# Shaping a nanobody against a response regulator domain

Our target is a bacterial protein containing a response regulatory domain. The site spans a helix bearing acidic side chains and a methionine, the loop that follows, and a neighbouring strand. All structures and binding effects here are computed estimates that experiments would have to confirm.

Target: MAAILVVDDEPEIVTLLRFVLEQDGHAVASAVHGMDALEKLGIEPPDPARALPNLIVLDIMMPVMDGYQLNMRLQSHPRTKEIPILVLTAKGQKMRDLFEMAPNVAAYVQKPFDPKMLRELISGILTSRKDKNG

Starting nanobody: QVQLQESGGGLVQAGGSLRLSCAASGNTSSIAAMGWYRQAPGKEREFVAGINTRGSTLYADSVKGRFTISRDNAKNTVYLQMNSLKPEDTAVYYCAVRERLGGGIILGFNYWGQGTQVTVSS

Modelled complex:
Amino acid sequence: MAAILVVDDEPEIVTLLRFVLEQDGHAVASAVHGMDALEKLGIEPPDPARALPNLIVLDIMMPVMDGYQLNMRLQSHPRTKEIPILVLTAKGQKMRDLFEMAPNVAAYVQKPFDPKMLRELISGILTSRKDKNG
Amino acid sequence: QVQLQESGGGLVQAGGSLRLSCAASGNTSSIAAMGWYRQAPGKEREFVAGINTRGSTLYADSVKGRFTISRDNAKNTVYLQMNSLKPEDTAVYYCAVRERLGGGIILGFNYWGQGTQVTVSS
């Protein structure tokens, strides 16, 4: 029962994630790259009334604005810096070090992934955030 | 499971220094990164610094240039050298870890120590 933004340029991944996450009762929105995500979050252009997701699922390798650039923008912006990020990435991604220390990165997952394990991981992230704040 | 023990806190005058330690024990091969968070009275817990097993580091802006995180891989221990301390650095400091699961998954900073008190007097 959470709002989730999926940022991935691969339509098959977005379709899979929507299917499995909506079965858990989550509302799923999508963006095809970093600039699309910033618009949907109301960061560029600024829209401070825009509703924010409870979790962002983020692929690193995307056109226009990659996931590293997006995450840096999210970490530095007061409206988004507290939103947990789950990173999806191809095996052997060299930018892993930069995401491993980022405090807003709640998990880092290599593709290909088990959809059941991903659902459980996301549920744990969302539950953990409520316990911390509540 | 990993167990964490912080030490090195105490009372210090403004401008002084302290060195915090966090020793990890148990299933330490699962550790992908270690870090420090702090929580001042009436405030939210905030990130201070992190280091991964390859030695890459990240610092909160409020501590850059004053704090240094380092790691002793042989002892599974991380250190936080805190220089030029200010009263606003007064907080409970928590050690935290990111764990590696099988299947290419690395968790967030989800596992915490009990904390060590740092008090900086003016």
């Amino acid at each position: 029962m959470a709002a989730i933004l999926v940022v991935d340029d691969e339509p098959e991944i977005v379709t899979l994630l929507r299917f499995v996450l909506e079965q858990d009762g989550h509302a799923v929105a999508s963006a095809v790259h970093g600039m699309d995500a910033l618009e949907k979050l109301g960061i560029e252009p600024p829209d401070p009334a825009r509703a924010l997701p409870n979790l962002i699922v983020l692929d690193i390798m995307m056109p226009v604005m990659d996931g590293y650039q997006l995450n840096m923008r999210l970490q530095s912006h007061p409206r988004t810096k507290e939103i947990p990020i789950l990173v999806l990435t191809a095996k052997g991604q060299k930018m892993r070090d930069l995401f491993e220390m980022a405090p807003n990165v709640a998990a880092y997952v290599q593709k290909p992934f088990d959809p059941k394990m991903l659902r459980e991981l996301i549920s744990g992230i969302l539950t953990s955030r409520k316990d911390k704040n509540g | 499971q990993v167990q964490l023990q912080e030490s090195g806190g105490g009372l210090v005058q403004a401008g002084g220094s302290l060195r915090l330690s966090c020793a990890a024990s148990g299933n330490t091969s699962s550790i992908a990164a270690m870090g420090w968070y702090r929580q001042a009275p009436g405030k939210e817990r905030e990130f201070v610094a992190g280091i991964n097993t390859r030695g890459s580091t990240l610092y909160a802006d409020s501590v850059k240039g004053r704090f240094t995180i380092s790691r002793d891989n042989a002892k599974n221990t991380v250190y936080l050298q805190m220089n030029s301390l200010k009263p606003e650095d007064t907080a409970v400091y928590y050690c935290a870890v990111r764990e590696r699961l099988g299947g290419g998954i690395i968790l967030g900073f989800n596992y915490w120590g009990q904390g060590t008190q740092v008090t900086v007097s003016s």

We number each chain sequentially, without an antibody scheme, and edit only the nanobody. Initially, its CDR2 loop meets target Asp97, Glu100 and Met101, while its CDR3 loop pairs backbone to backbone with the strand. Each design is made from, and compared with, the best so far, called the parent.

## 1. Positions 58, 98 and 104

We begin with glutamine in place of Leu58, proline in place of Arg98 and serine in place of Gly104. Predicted affinity decreases sharply. The parent's Arg98 hydrogen-bonds to the target backbone at Glu100, Ala102 and Val105, which proline cannot do. That may matter, but no reliable pose emerges.

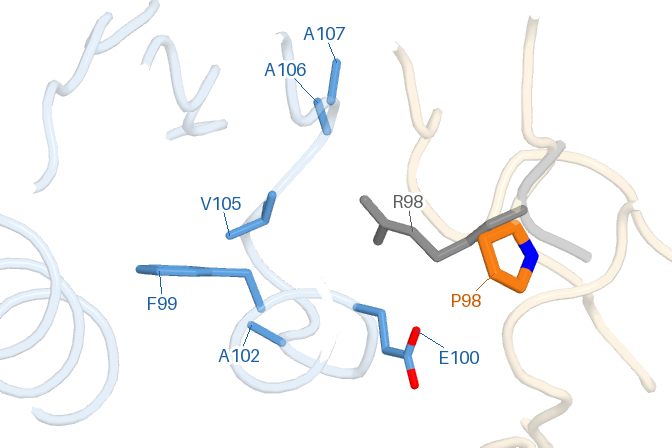
Proline (orange) in place of Arg98 (gray), with target Glu100, Ala102 and Val105 in blue. Throughout, dashed lines are the polar contacts of just the one model drawn; a bond that most other predictions lack is treated as absent in the text.

## 2. Positions 51, 52 and 98

With leucine in place of Ile51, glutamine in place of Asn52 and glutamate in place of Arg98, predicted binding is much weaker. The parent's Asn52 hydrogen-bonds to target Asp97 and Glu100. The new pose is uncertain, though glutamate plausibly suits this acidic neighbourhood poorly.

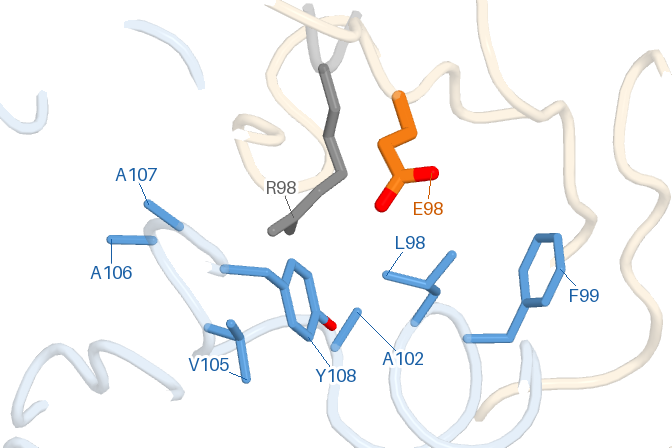
Glutamate in place of Arg98, with target Phe99, Ala102 and Val105.

## 3. Position 109

Now take tyrosine in place of Phe109. Predicted affinity increases. Phenylalanine only grazes target Glu100 and Met101, whereas tyrosine packs against Met101 and Pro103 and hydrogen-bonds to the Met101 backbone. The added hydroxyl probably anchors the ring. This design becomes the parent.

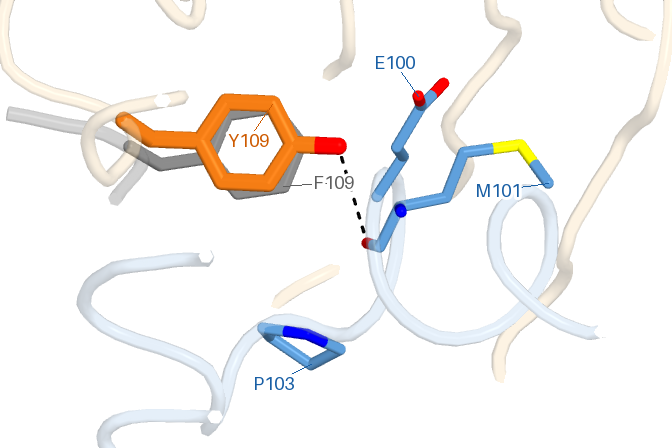
Tyrosine in place of Phe109, with target Glu100, Met101 and Pro103.

## 4. Positions 50, 103 and 105

Next come alanine in place of Gly50, aspartate in place of Gly103 and threonine in place of Ile105. Predicted binding is improved. Alanine's methyl rests against target Met101, which glycine hardly reaches. Yet the aspartate only brushes target Met117, threonine loosens the packing against target Val109 and Met117, and binder Gly104 loses its backbone bond to target Gln110. We cannot assign individual credit, and all three edits carry forward.

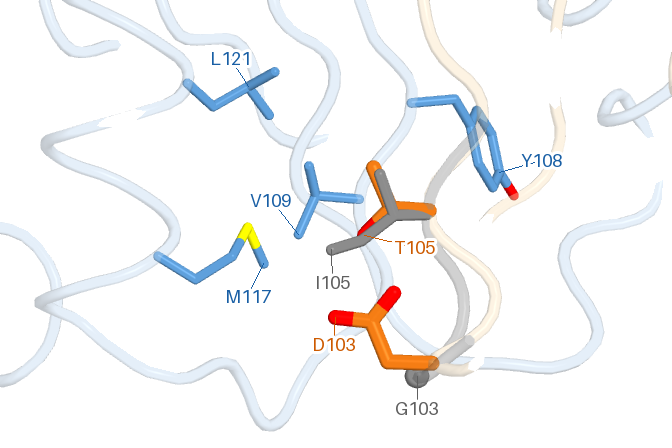
Threonine in place of Ile105 and aspartate in place of Gly103, with target Val109 and Met117.

## 5. Position 98

With serine in place of Arg98, predicted binding is reduced. Arginine bonds to the target backbone at Phe99, Glu100, Ala102 and Val105; serine keeps only the Glu100 bond. New packing nearby does not compensate, suggesting that arginine's reach and multiple hydrogen-bond donors matter.

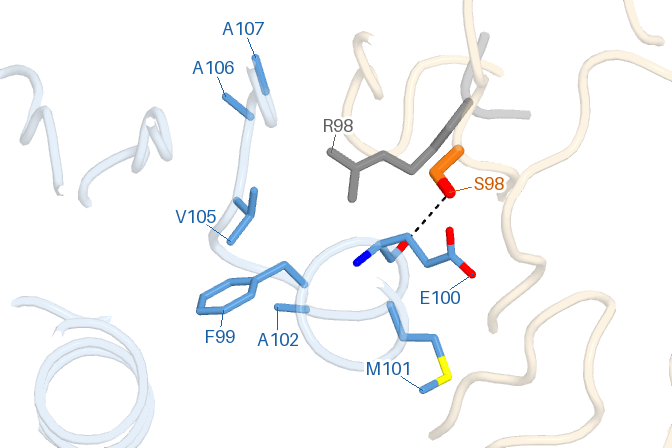
Serine in place of Arg98, with target Phe99, Glu100, Ala102 and Val105.

## 6. Positions 54, 58 and 109

Here we have serine in place of both Arg54 and Leu58, and valine in place of Tyr109. Predicted affinity decreases steeply. No dependable pose results, perhaps because the edits remove arginine's salt bridges to target Asp97 and Glu100 and shrink two side chains covering target Met101.

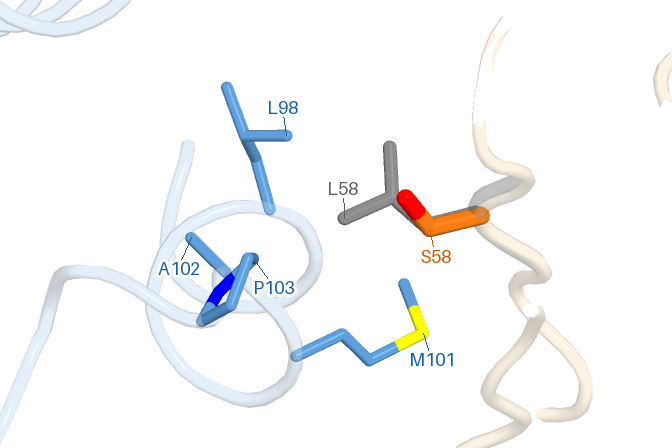
Serine in place of Leu58, overlaid on the parent's pose, with target Leu98 and Met101.

## 7. Positions 58, 98 and 106

Valine in place of Leu58, histidine in place of Arg98 and methionine in place of Ile106 make predicted binding far weaker. The parent's Ile106 lies against target Glu100 and Tyr108. The new contacts are unresolved, but histidine is probably too short to reproduce arginine's bonds.

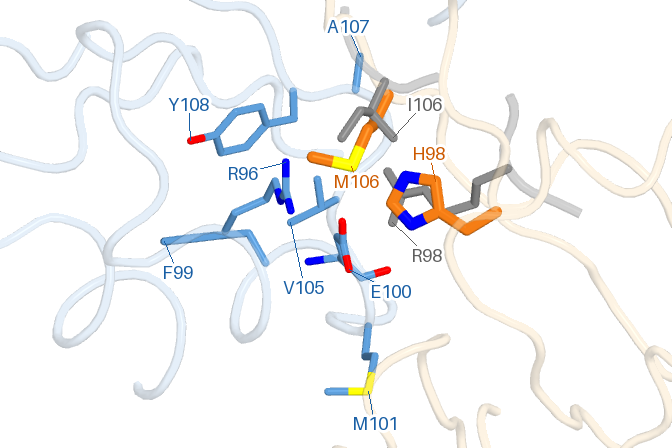
Methionine in place of Ile106 and histidine in place of Arg98, with target Glu100 and Tyr108.

## 8. Positions 52, 105 and 108

Consider phenylalanine in place of Asn52, serine in place of Thr105 and isoleucine in place of Gly108. Predicted binding is greatly reduced, and the nanobody cannot be placed confidently. Phenylalanine lacks asparagine's hydrogen-bonding amide, and isoleucine may crowd the backbone pairing with target Ala106.

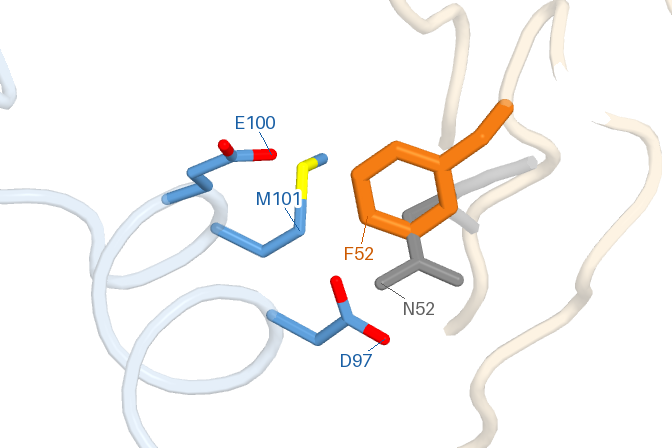
Phenylalanine in place of Asn52, with target Asp97, Glu100 and Met101.

## 9. Positions 54, 58 and 103

With tyrosine in place of both Arg54 and Asp103, and lysine in place of Leu58, predicted affinity decreases greatly. Without a trustworthy pose, we can only suspect the missing salt bridges, or the charge introduced where leucine meets hydrophobic target Leu98 and Met101.

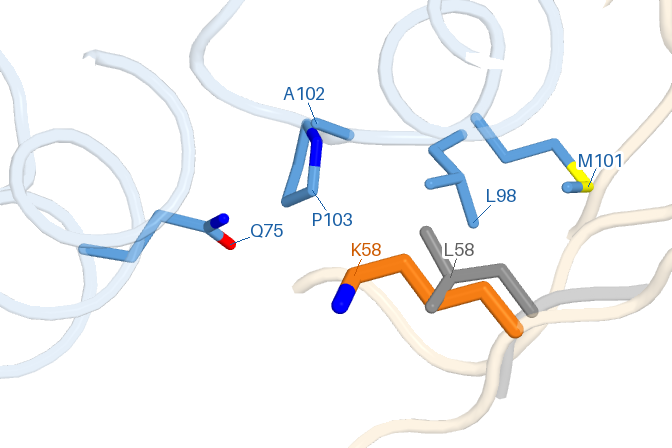
Lysine in place of Leu58, with target Leu98 and Met101.

## 10. Positions 56, 104 and 109

This design has threonine in place of Ser56, valine in place of Gly104 and histidine in place of Tyr109. Predicted binding is much weaker. Threonine keeps serine's hydrogen bond to target Asp97, and valine reaches target Arg96, but histidine loses tyrosine's hold on target Met101. The pose shifts, costing binder Phe47 its packing against target Pro103 and binder Asn52 its bond to target Glu100.

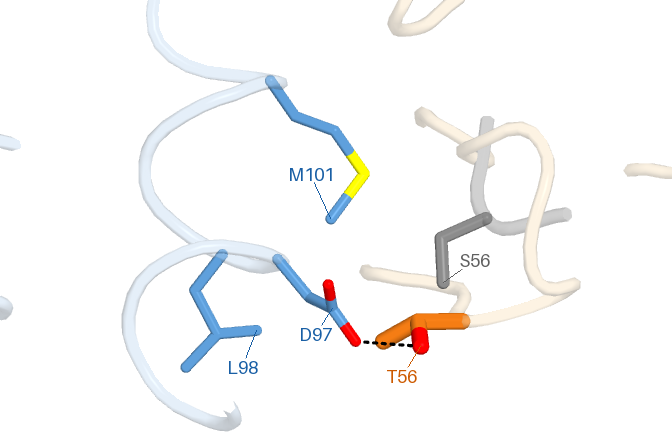
Threonine in place of Ser56, with target Asp97, Leu98 and Met101.

## 11. Positions 56, 107 and 109

Take glutamate in place of Ser56, alanine in place of Leu107 and arginine in place of Tyr109. Predicted binding is sharply reduced, in a different pose. Alanine gains a backbone bond to target Ala106, but arginine finds no lasting partner. Glutamate sits near target Asp97, probably exchanging serine's hydrogen bond for repulsion.

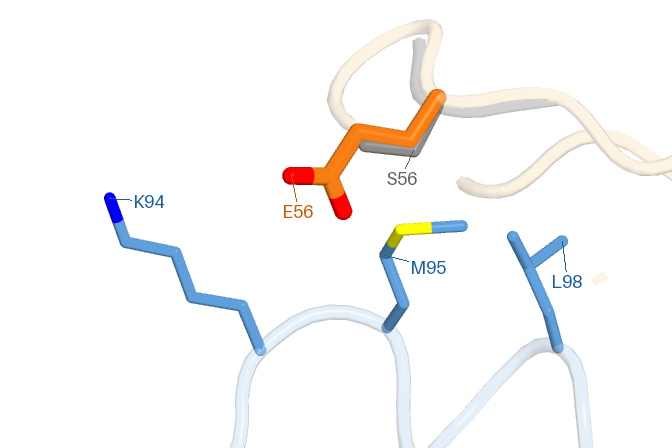
Glutamate in place of Ser56, with the parent overlaid on the new pose beside target Lys94, Met95 and Leu98.

## 12. Positions 98, 104 and 106

Tryptophan in place of Arg98, glutamate in place of Gly104 and arginine in place of Ile106 give far weaker predicted binding. No convincing pose appears. Tryptophan's bulky ring seems unlikely to replace arginine's bonds to the target backbone, although the other edits may contribute.

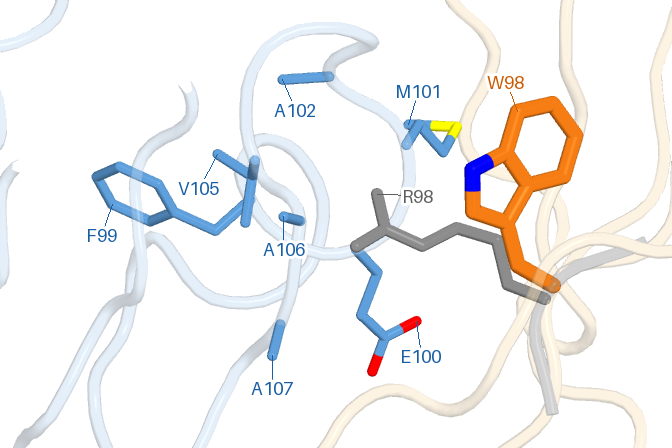
Tryptophan in place of Arg98, overlaid on the parent's pose, with target Glu100, Ala102 and Val105.

## 13. Position 110

With glycine in place of Asn110, predicted binding is essentially unchanged. Neither residue touches the target consistently, which fits that result. We keep the parent.

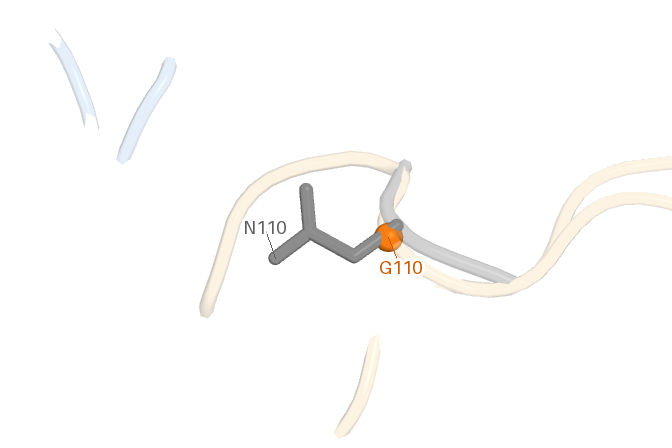
Glycine in place of Asn110, with no target residue close enough to draw.

## 14. Positions 52, 58 and 104

Now we see tyrosine in place of Asn52, isoleucine in place of Leu58 and alanine in place of Gly104. Predicted affinity decreases sharply. The pose is uncertain, but a large ring may not fit where asparagine bridges target Asp97 and Glu100.

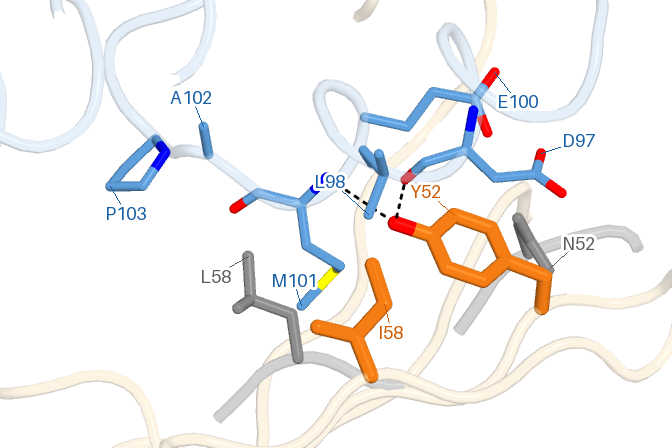
Tyrosine in place of Asn52 and isoleucine in place of Leu58, with target Asp97, Glu100 and Met101.

## 15. Positions 33, 56 and 98

With leucine in place of Ala33, tyrosine in place of Ser56 and glutamate in place of Arg98, predicted binding is greatly reduced. We have no reliable pose. Added bulk may crowd the helix, and negatively charged glutamate cannot donate arginine's hydrogen bonds.

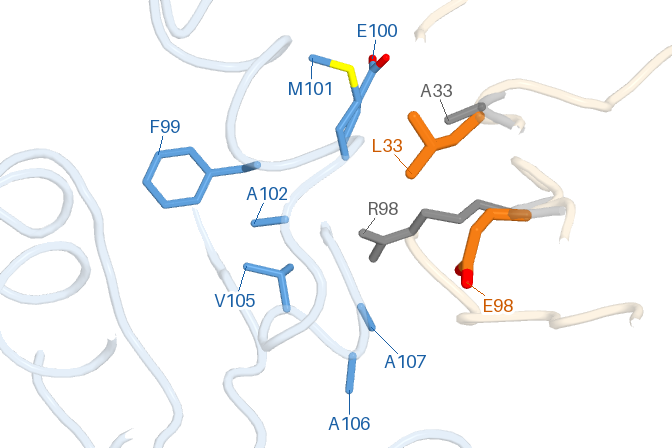
Glutamate in place of Arg98 and leucine in place of Ala33, overlaid on the parent's pose, with target Glu100 and Met101.

## 16. Positions 33, 99 and 110

Here are valine in place of Ala33, isoleucine in place of Glu99 and glycine in place of Asn110. Predicted affinity increases. Valine nestles against target Glu100 and Met101, which alanine only skims, although binder Ile106 loses its packing against target Tyr108. The other edited positions make no steady contact before or after, so valine is a plausible but unproven cause. All three edits enter the parent.

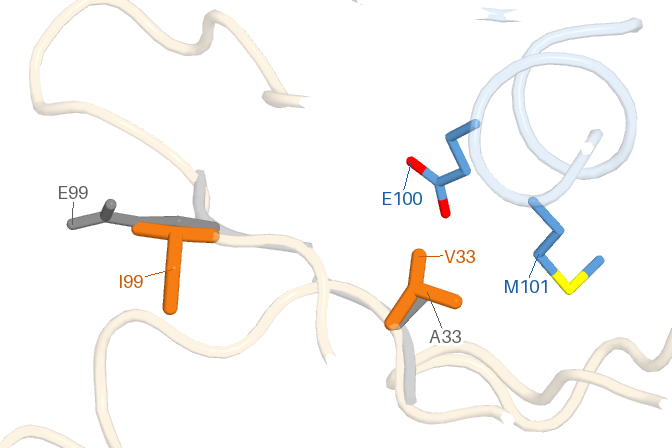
Valine in place of Ala33 and isoleucine in place of Glu99, with target Glu100 and Met101.

## 17. Positions 106, 108 and 109

Leucine in place of Ile106, threonine in place of Gly108 and proline in place of Tyr109 leave predicted binding much weaker. These positions lose their hydrogen bonds to the target backbone at Tyr108, Ala106 and Met101, respectively. Leucine and threonine do pack against the target, but apparently cannot compensate.

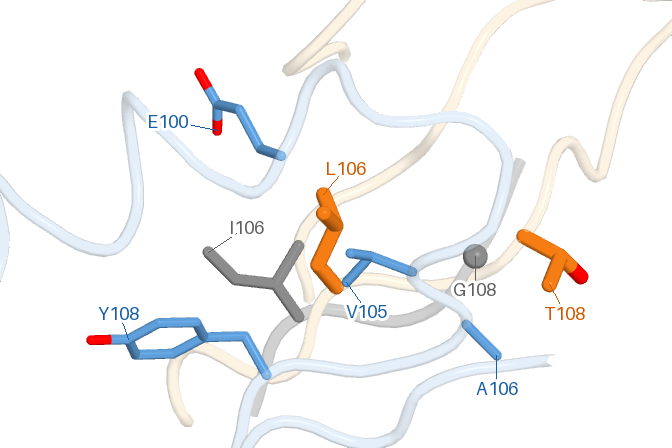
Leucine in place of Ile106 and threonine in place of Gly108, with target Glu100, Ala106 and Tyr108.

## What this target wants

Design 16 is the best overall, with a confidently modelled interface and far stronger predicted binding than the starting nanobody. It carries Val33, Ala50, Ile99, Asp103, Thr105, Tyr109 and Gly110.

Final nanobody: QVQLQESGGGLVQAGGSLRLSCAASGNTSSIAVMGWYRQAPGKEREFVAAINTRGSTLYADSVKGRFTISRDNAKNTVYLQMNSLKPEDTAVYYCAVRIRLGDGTILGYGYWGQGTQVTVSS

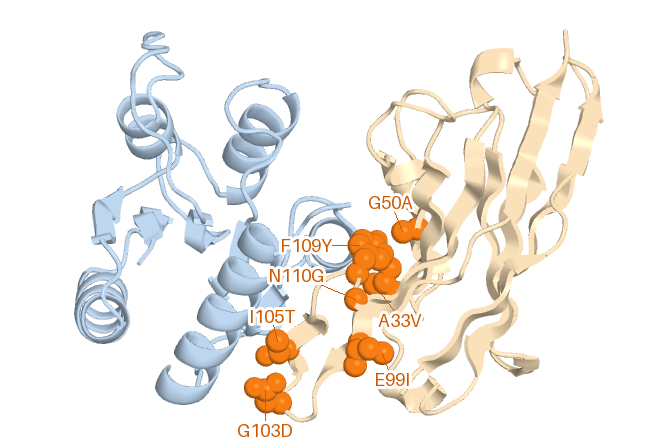
The final complex, with the target pale blue, the nanobody pale orange and changed side chains as orange spheres.

The predictions favor side chains that hydrogen-bond to the target backbone around the helix's end: binder Arg98 and Tyr109, each supported by a single-edit comparison.

The remaining preferences rest on contacts and combined edits. The models favor hydrophobic packing around target Met101 from binder Val33, Ala50 and Leu58, with Phe47 against target Pro103. The acidic helix face suits the binder's small polar Asn52 and Ser56 and its positive Arg54. Binder Ile106 and Gly108 maintain backbone pairing with the target strand.

The predictions argue against replacing binder Arg98 or Tyr109 and, more tentatively, against aromatic rings at binder position 52, negative charge at 56, polar residues at 58 and branched side chains at 108.